The binder covers a long helical surface of a SlyX family protein from a Treponema species, where leucine, isoleucine and valine side chains lie among acidic and other polar ones. It is an 84-residue minibinder that lays its first helix along this surface. All structures and binding effects described here are predictions from a model, not laboratory measurements.

Target sequence: MHTNISKIDRSPLPQFEIAAHRQASIRLCASLVKKAAIDYNLKTARDKELSTDIEIEKRIVALETKLAYLEDFVNQLQDVSVVHSKSIDGITAQCKAMSEKLRELADAAEEIPNRMPPHY

Starting binder: SNSKRRILKRIYRLIIRIYNLRIQLGNMKLNQMRAQKRRAEELGPMAASEAELRQMQRDIEEQEGKIANLKAARQIVREKLAAV

Predicted structure:
């Protein structure tokens, strides 16, 4: 294994336990959402689908806004002659976290009910 | 659905932008590492041993590999976007 973790990580020990607890919580939350959807009658199904779309879109916009800020900040760092390794590592960690959240949103988006018109 | 396709395309475009940023950051770090090695070489053998220069070169090559891996992962996401 050649993962270079020689840099000081800002996260406190134990980072693996924190990530594992977050993953377990995400799975439980998804399971509870699915159970709640089964308990609702059919008349609320369309409203719940629309609410899910709106919630996903709100989270996407928040991530877009943060990404635009980070892109601008990195461009500013690149323009100066001095670049700090700690700043690079910190922004890299934020990028990895944002990618993880986006993959979770993609998984949630796959669960959006298909109202697809017939394919011809 | 059209809404589902639009949302997925938007997500994949954002992931690609994040890979672009990670590659940019990786190149900035690589440039620092190369500058550090060049400076050590210019100061002569008393400033950096042969073993130290080899370690700097290995670290540079490892960083190059990380960047190549990011580019490969970005290409996989580009292909997912095209398939949506």
């Amino acid at each position: 294994m050649h993962t270079n973790i020689s840099k000081i990580d800002r996260s406190p020990l134990p980072q693996f336990e924190i990530a594992a607890h977050r993953q377990a919580s995400i799975r439980l939350c998804a399971s509870l959402v699915k159970k709640a959807a089964i308990d609702y009658n059919l008349k609320t199904a369309r409203d719940k689908e629309l609410s899910t779309d709106i919630e996903i879109e709100k989270r996407i916009v928040a991530l877009e806004t943060k990404l635009a800020y980070l892109e601008d900040f990195v461009n500013q760092l690149q323009d100066v002659s001095v670049v700090h390794s700690k700043s690079i590592d910190g922004i890299t960690a934020q990028c990895k976290a944002m990618s993880e959240k986006l993959r979770e949103l993609a998984d949630a988006a796959e669960e959006i009910p298909n109202r697809m018109p017939p394919h011809y | 659905s059209n809404s589902k396709r639009r949302i997925l395309k938007r997500i994949y475009r954002l992931i690609i932008r994040i890979y672009n940023l990670r590659i940019q950051l990786g190149n900035m770090k690589l440039n620092q590492m190369r500058a550090q090695k060049r400076r050590a070489e210019e100061l002569g053998p008393m400033a950096a041993s042969e073993a130290e220069l080899r370690q700097m070169q290995r670290d540079i090559e490892e960083q190059e590999g990380k960047i190549a891996n990011l580019k490969a992962a970005r290409q996989i996401v580009r292909e997912k976007l095209a398939a949506v």

Every substitution is made in the binder. Each variant is compared with its parent, the best design so far, and its substitutions carry forward only if it becomes the new parent.

## Variant 1

What do Leu14Val, Leu21Ile and Gln55Arg do to the starting design? Leu14 lies against the target's Glu64 and Leu102, and Leu21 against its Leu70, Glu71, Val74 and Cys95. Gln55, on the binder's second helix, has no lasting contact.

Predicted affinity is higher, and this variant becomes the parent. Val14 keeps the contact with target Glu64, Ile21 meets target Leu67 and Glu71, and Arg55 stays free. Elsewhere, the binder's Arg10, Arg38 and Leu43 gain contacts with the target's Glu64, Asp89 and Cys95, respectively. The beta-branched side chains may seat the helix better, though no substitution can be credited alone.

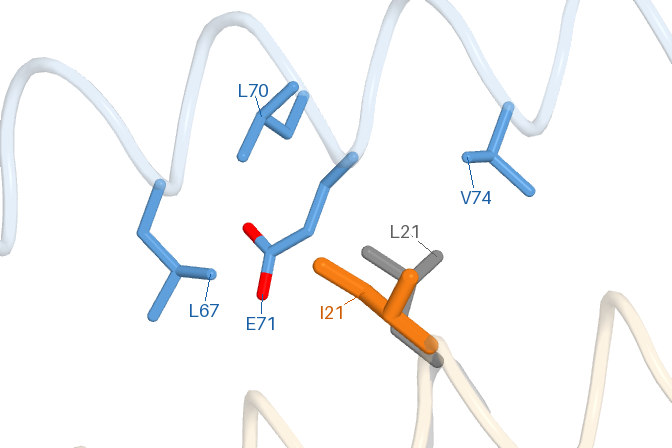
Leu21Ile beside target Leu67, Leu70, Glu71 and Val74, with the old binder overlaid on the new pose, the old side chain gray, the new one orange and target residues blue. In every panel, a dashed line is a polar contact in that particular model; the description keeps to bonds found in a majority of the models.

## Variant 2

How does the new parent respond to Arg6Ala, Met28Tyr and Arg39His? Arg6 forms a salt bridge with target Glu57, and Met28 rests on target Leu77 and Gln78. Arg39 hydrogen-bonds to the target's Ser85, lies along its Ile88 and Thr92, and pairs with its Asp89.

By the model, the variant is far less likely to bind, and it cannot be placed reliably on the target. Removing arginines that pair with acids is a plausible cause, but the tyrosine could also contribute.

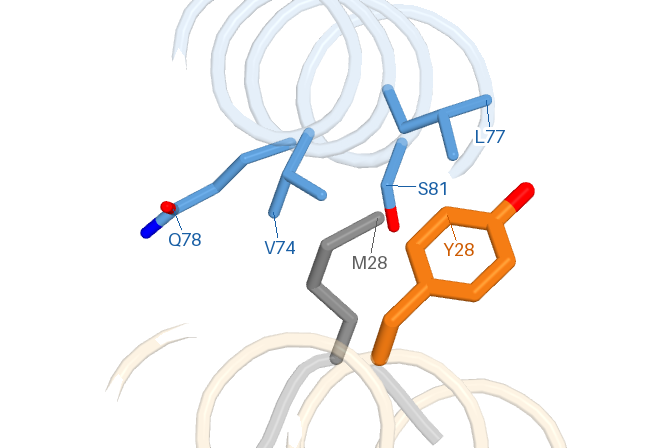
Met28Tyr with target Val74, Leu77, Gln78 and Ser81.

## Variant 3

What follows from Arg17Lys, Ile21Gln and Met46Asn? The binder's Arg17 and Ile21 both touch target Leu67 and Glu71, the arginine forming a salt bridge to the glutamate. Met46 sits in a binder loop without a regular partner.

Predicted affinity is much lower. Lys17 keeps only target Leu67, Gln21 keeps only target Glu71, and Asn46 remains unengaged. Losing a charge pair and a hydrophobic contact in the same patch probably accounts for the drop.

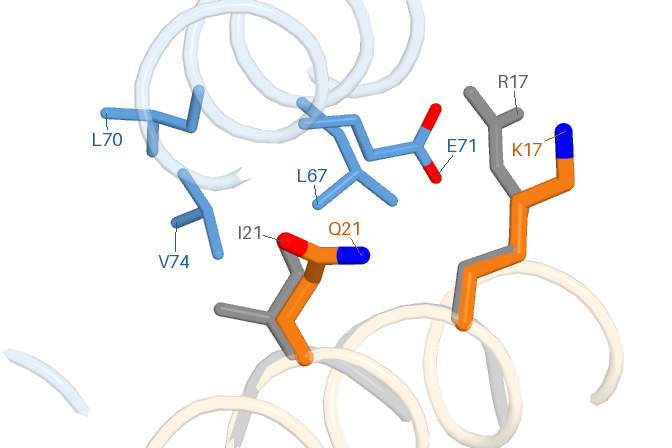
Ile21Gln and Arg17Lys near target Leu67, Leu70, Glu71 and Val74, with the old binder overlaid on the new pose.

## Variant 4

What happens with Arg17Ile, Arg38Gln and Glu42Phe? Arg17 and Arg38 pair with the target's Glu71 and Asp89, respectively, while Glu42 only grazes its Thr92 and Lys96.

This combination has lower predicted affinity. Both salt bridges disappear, although Ile17 still touches target Leu67. Phe42 settles against target Ala93 and Lys96, with a backbone hydrogen bond to the lysine, and contacts shift elsewhere along the helix. The added packing apparently does not repay the lost charge pairs.

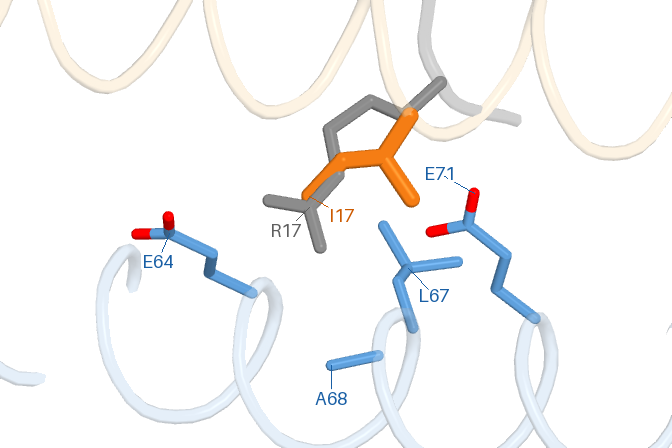
Arg17Ile with target Glu64, Leu67, Ala68 and Glu71.

## Variant 5

What does Arg17Met do by itself? The parent's arginine leans on target Leu67 and offers its charge to target Glu71. Methionine is also long and flexible, but neutral.

The model makes binding far less likely and finds no dependable arrangement for the complex. This isolates position 17 and suggests that a long hydrophobic side chain is not enough beside the target's glutamate.

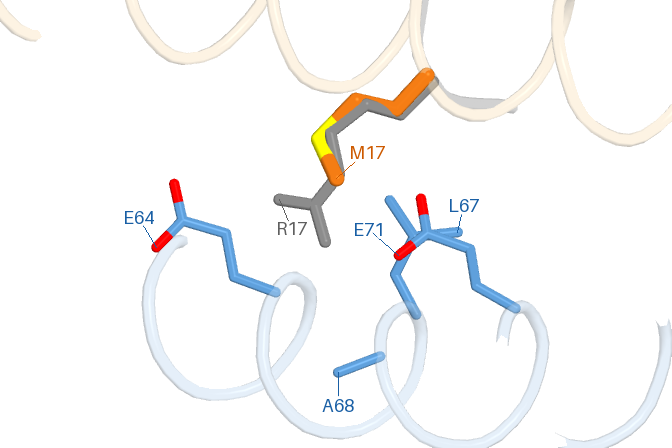
Arg17Met overlaid on the parent's pose, near target Glu64, Leu67, Ala68 and Glu71.

## Variant 6

How does Ala35Tyr fare? The binder's small alanine makes only glancing contact with target Ser85, and tyrosine brings a large ring tipped with a hydroxyl.

The variant is much less likely to bind, by the model, and its position on the target is uncertain. Crowding is a reasonable guess, since a lightly touching alanine need not have spare room around it.

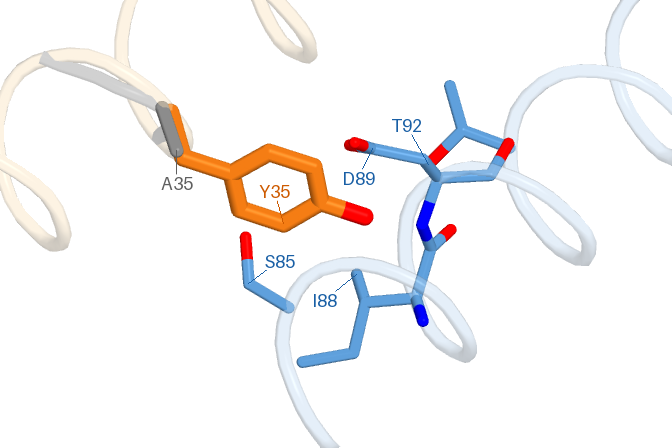
Ala35Tyr overlaid on the parent's pose, near target Ser85, Ile88, Asp89 and Thr92.

## Variant 7

What is the effect of Met28Tyr alone? In the parent, the methionine nestles against the target's Leu77 and Gln78.

Predicted affinity is far lower. Tyr28 still reaches target Leu77 but trades target Gln78 for Ser81, while the binder's Gln24 moves against that glutamine. A rigid ring may fit here less well than a flexible chain, although the contacts hardly explain so large a loss.

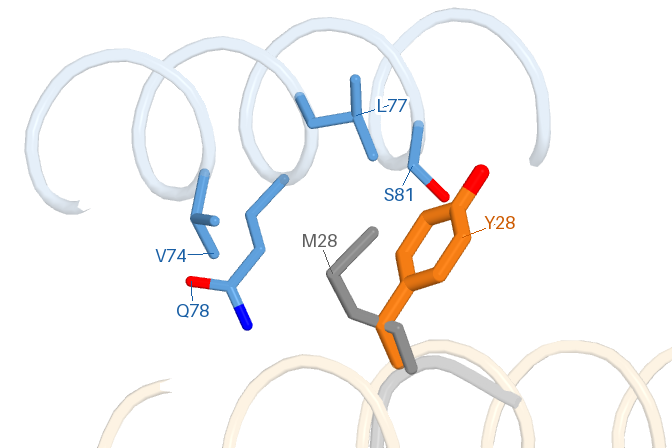
Met28Tyr among target Val74, Leu77, Gln78 and Ser81.

## Variant 8

Where do Arg6Gln, Val14Ala and Met46Gln lead? Arg6 pairs with target Glu57, Val14 touches target Glu64, and Met46 has no consistent contact.

They give lower predicted affinity. Neither glutamine engages the target, and Ala14 merely brushes its Leu67. The binder's Arg10, Ile21 and Leu43 also lose packing. The missing salt bridge and the smaller side chain at 14 could each loosen the helix.

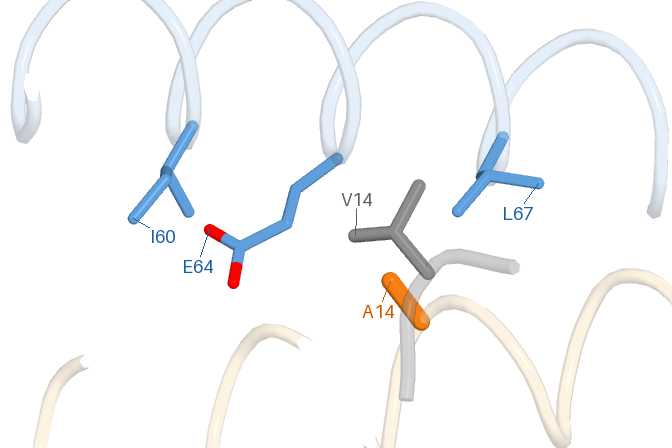
Val14Ala with target Ile60, Glu64 and Leu67.

## Variant 9

What comes of Ser3Asn, Ala35Thr and Arg38Ala? Ser3 hydrogen-bonds to target Asp53, Ala35 skims target Ser85, and Arg38 forms a salt bridge with target Asp89.

By the model, this variant is less likely to bind. Asn3 keeps the hydrogen bond and adds packing against the same aspartate, Thr35 touches as lightly as alanine did, and Ala38 has no partner. The lost salt bridge is the likeliest cause, though it is not tested separately.

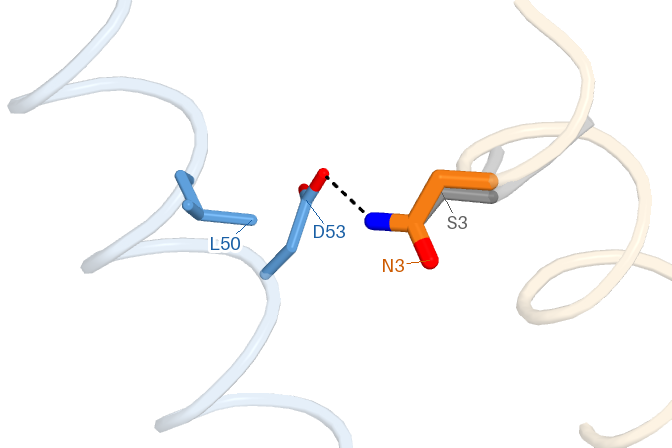
Ser3Asn with target Leu50 and Asp53.

## Variant 10

What does the model make of Arg39Leu? The arginine hydrogen-bonds to the backbone and side chain of target Ser85, runs past target Ile88 and Thr92, and pairs with target Asp89.

Binding becomes far less likely in the model, with no trustworthy structure for the complex. Leucine could supply hydrophobic contact, but its side chain offers neither hydrogen bonds nor charge, so arginine's reach and polar tip probably matter here.

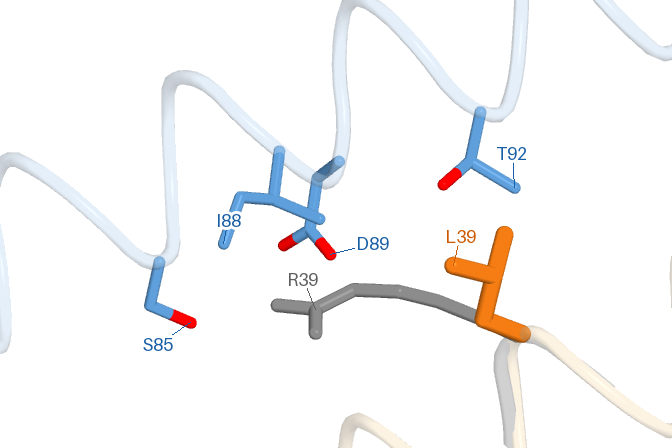
Arg39Leu overlaid on the parent's pose, near target Ser85, Ile88, Asp89 and Thr92.

## Variant 11

How do Gln32His, Ala35Leu and Glu42Lys act together? Gln32 hydrogen-bonds to target Ser81. Ala35 just reaches the target's Ser85, as Glu42 does its Thr92 and Lys96.

The model rates the variant much less likely to bind and leaves its placement unresolved. Bulk at position 35 would fit the earlier tyrosine result, but either of the other substitutions may share the blame.

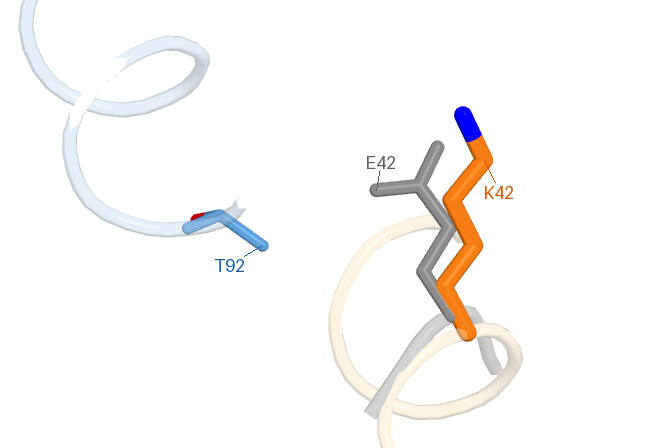
Glu42Lys overlaid on the parent's pose, near target Thr92.

## Variant 12

What changes with Ile7Met, Arg10Met and Leu43Val? Ile7 touches target Asp53 and Glu57. Arg10 lies against target Ile60 and Glu64, forming a salt bridge with the latter, and Leu43 covers target Thr92, Cys95 and Lys96.

Predicted affinity is about the same, so the parent stays. Met7 meets target Asp53 and Ile56, Met10 meets target Glu57 and Ile60, and Val43 retains only target Cys95. Methionine packing may offset the lost salt bridge, a hint that charge pairs are not all equally important.

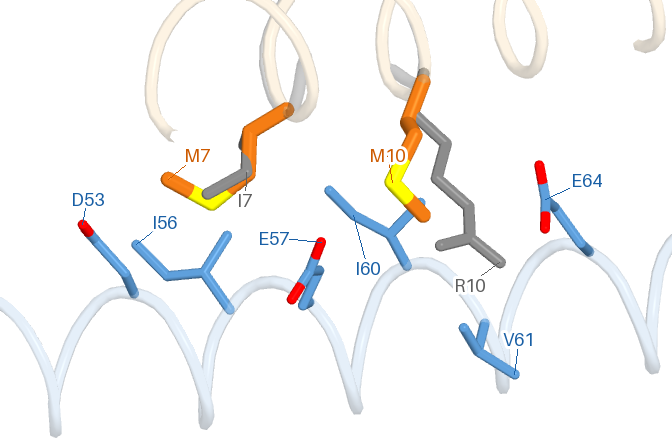
Arg10Met and Ile7Met with target Asp53, Ile56, Glu57, Ile60, Val61 and Glu64.

## Variant 13

What about Val14Leu, Arg22Met and Glu42Ile? Val14 sits against target Glu64, Arg22 has no stable partner in this parent, and Glu42 lightly touches target Thr92 and Lys96.

This variant is far less likely to bind, by the model, and no clear binding geometry emerges. Restoring the starting leucine may undo part of the first gain, but the three effects cannot be separated.

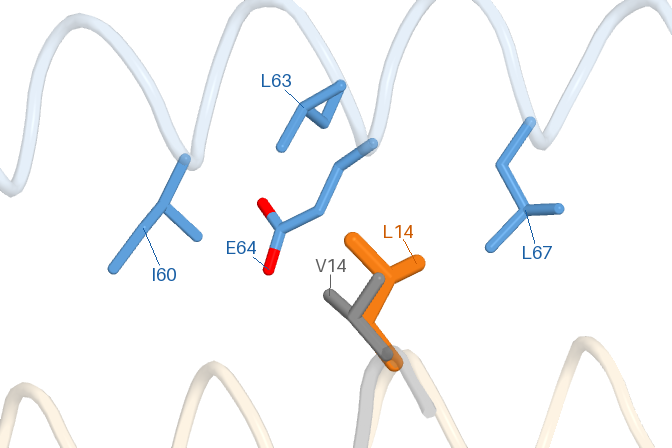
Val14Leu overlaid on the parent's pose, near target Ile60, Leu63, Glu64 and Leu67.

## Variant 14

How does Arg17Lys behave alone? The arginine contacts target Leu67 and pairs with target Glu71. Lysine carries the same charge on a slightly shorter side chain.

The model finds binding much less likely and cannot settle on a placement. Charge alone seems insufficient, perhaps because arginine's flat guanidinium group reaches farther and hydrogen-bonds to a carboxylate more fully.

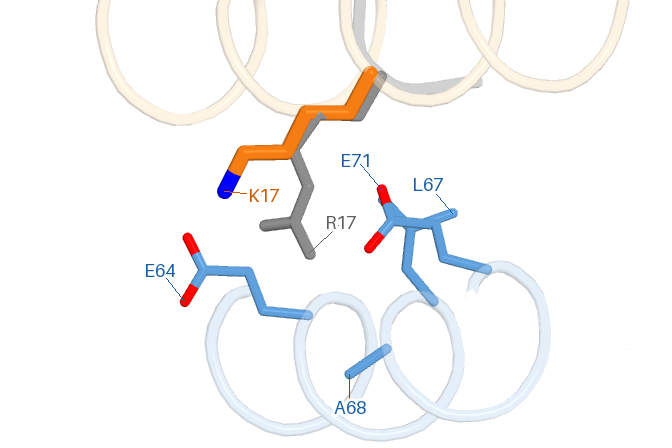
Arg17Lys overlaid on the parent's pose, near target Glu64, Leu67, Ala68 and Glu71.

## Variant 15

What results from Gln24Lys? The binder's glutamine rests on target Val74 and hydrogen-bonds to target Asn75 and Gln78.

Predicted affinity is higher, making this variant the new parent. Lys24 preserves those contacts and adds packing against target Gln78, while the binder's Ile7 gains target Ile56. Lysine probably suits the site because its carbon chain can lie along the surface while its amino group donates hydrogen bonds. Its charge may also complement this acidic face.

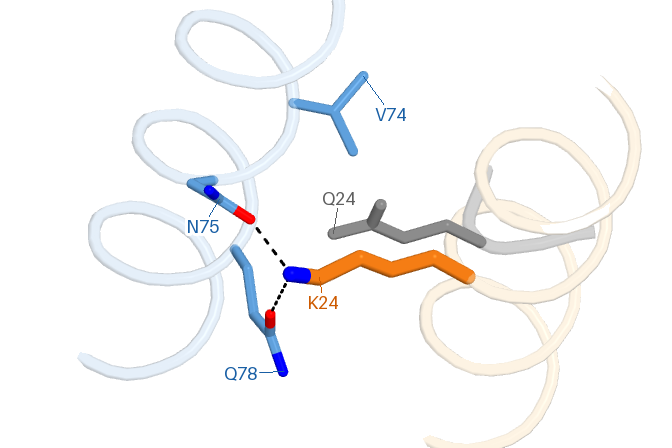
Gln24Lys with target Val74, Asn75 and Gln78.

## Variant 16

How does this parent take Arg10Glu, Met28Leu and Arg39Lys? Arg10 touches target Ile60 and pairs with target Glu64, Met28 meets target Leu77 and Gln78, and Arg39 engages target Ser85, Ile88, Asp89 and Thr92.

The result is a much lower predicted affinity. Leu28 keeps methionine's partners, but Glu10 loses the salt bridge and sits near the like-charged target Glu57. Lys39 gives up the polar bonds and only grazes target Ile88 and Thr92. Repulsion at 10 and lost bonding at 39 are the likeliest explanations.

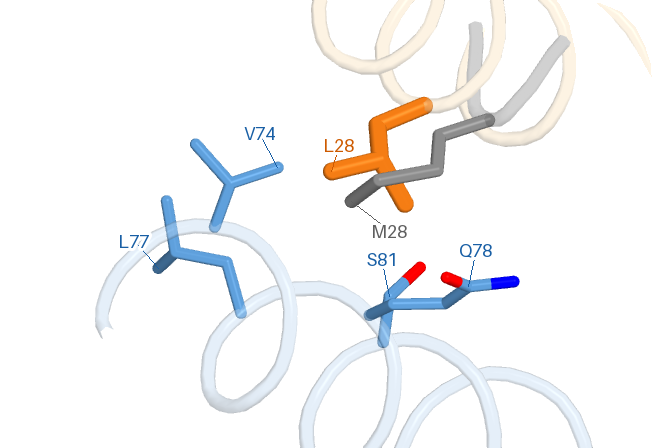
Met28Leu with target Val74, Leu77, Gln78 and Ser81.

## Variant 17

What does Arg17Lys do once the binder carries Lys24? Arg17 still lies against target Leu67 and forms its salt bridge with target Glu71.

Predicted affinity is lower, though the drop is smaller than with the earlier parent. Lys17 keeps both the packing and the salt bridge, so the contacts do not explain the loss. Arginine may simply make the pairing with better geometry.

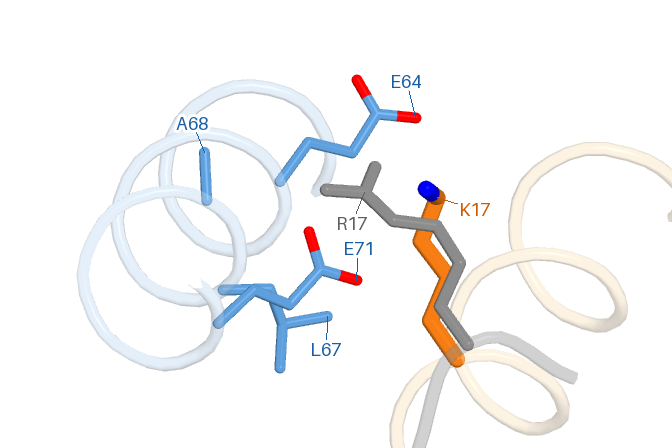
Arg17Lys with target Glu64, Leu67, Ala68 and Glu71.

## What the predictions favor

The best design is variant 15, which carries Leu14Val, Leu21Ile, Gln24Lys and Gln55Arg. Its predicted affinity is far higher than the starting binder's, and its interface is modelled with confidence.

Final binder: SNSKRRILKRIYRVIIRIYNIRIKLGNMKLNQMRAQKRRAEELGPMAASEAELRRMQRDIEEQEGKIANLKAARQIVREKLAAV

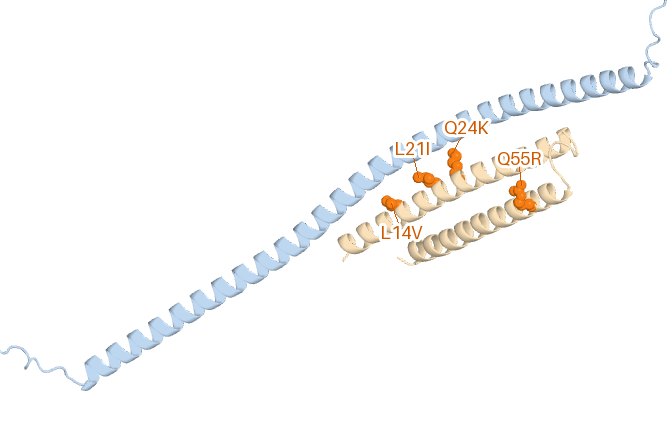
The final complex, with the target pale blue, the binder pale orange and side chains that differ from the start shown as orange spheres.

The predictions favor a long helix that combines aliphatic packing with positive side chains facing the target's acids. The clearest preferences are for arginine at binder position 17, against target Leu67 and Glu71, and at 39, by target Ser85 and Asp89. Lysine at 24, beside target Asn75 and Gln78, is the only gain traced to a single substitution. Arginines at 6 and 38 appear useful, on evidence from combined substitutions.

For packing, the favored binder has valine at 14 and isoleucine at 21, which arrived together, with Ile11, Ile18 and Leu25 covering the target's Ile60, Leu67 and Val74. Methionine suits position 28 and small alanine suits 35, while 7, 10 and 43 tolerate a joint change to methionine, methionine and valine. The predictions argue against tyrosine at 28 or 35, leucine at 39, probably an acid at 10, and replacing Arg17 even with lysine.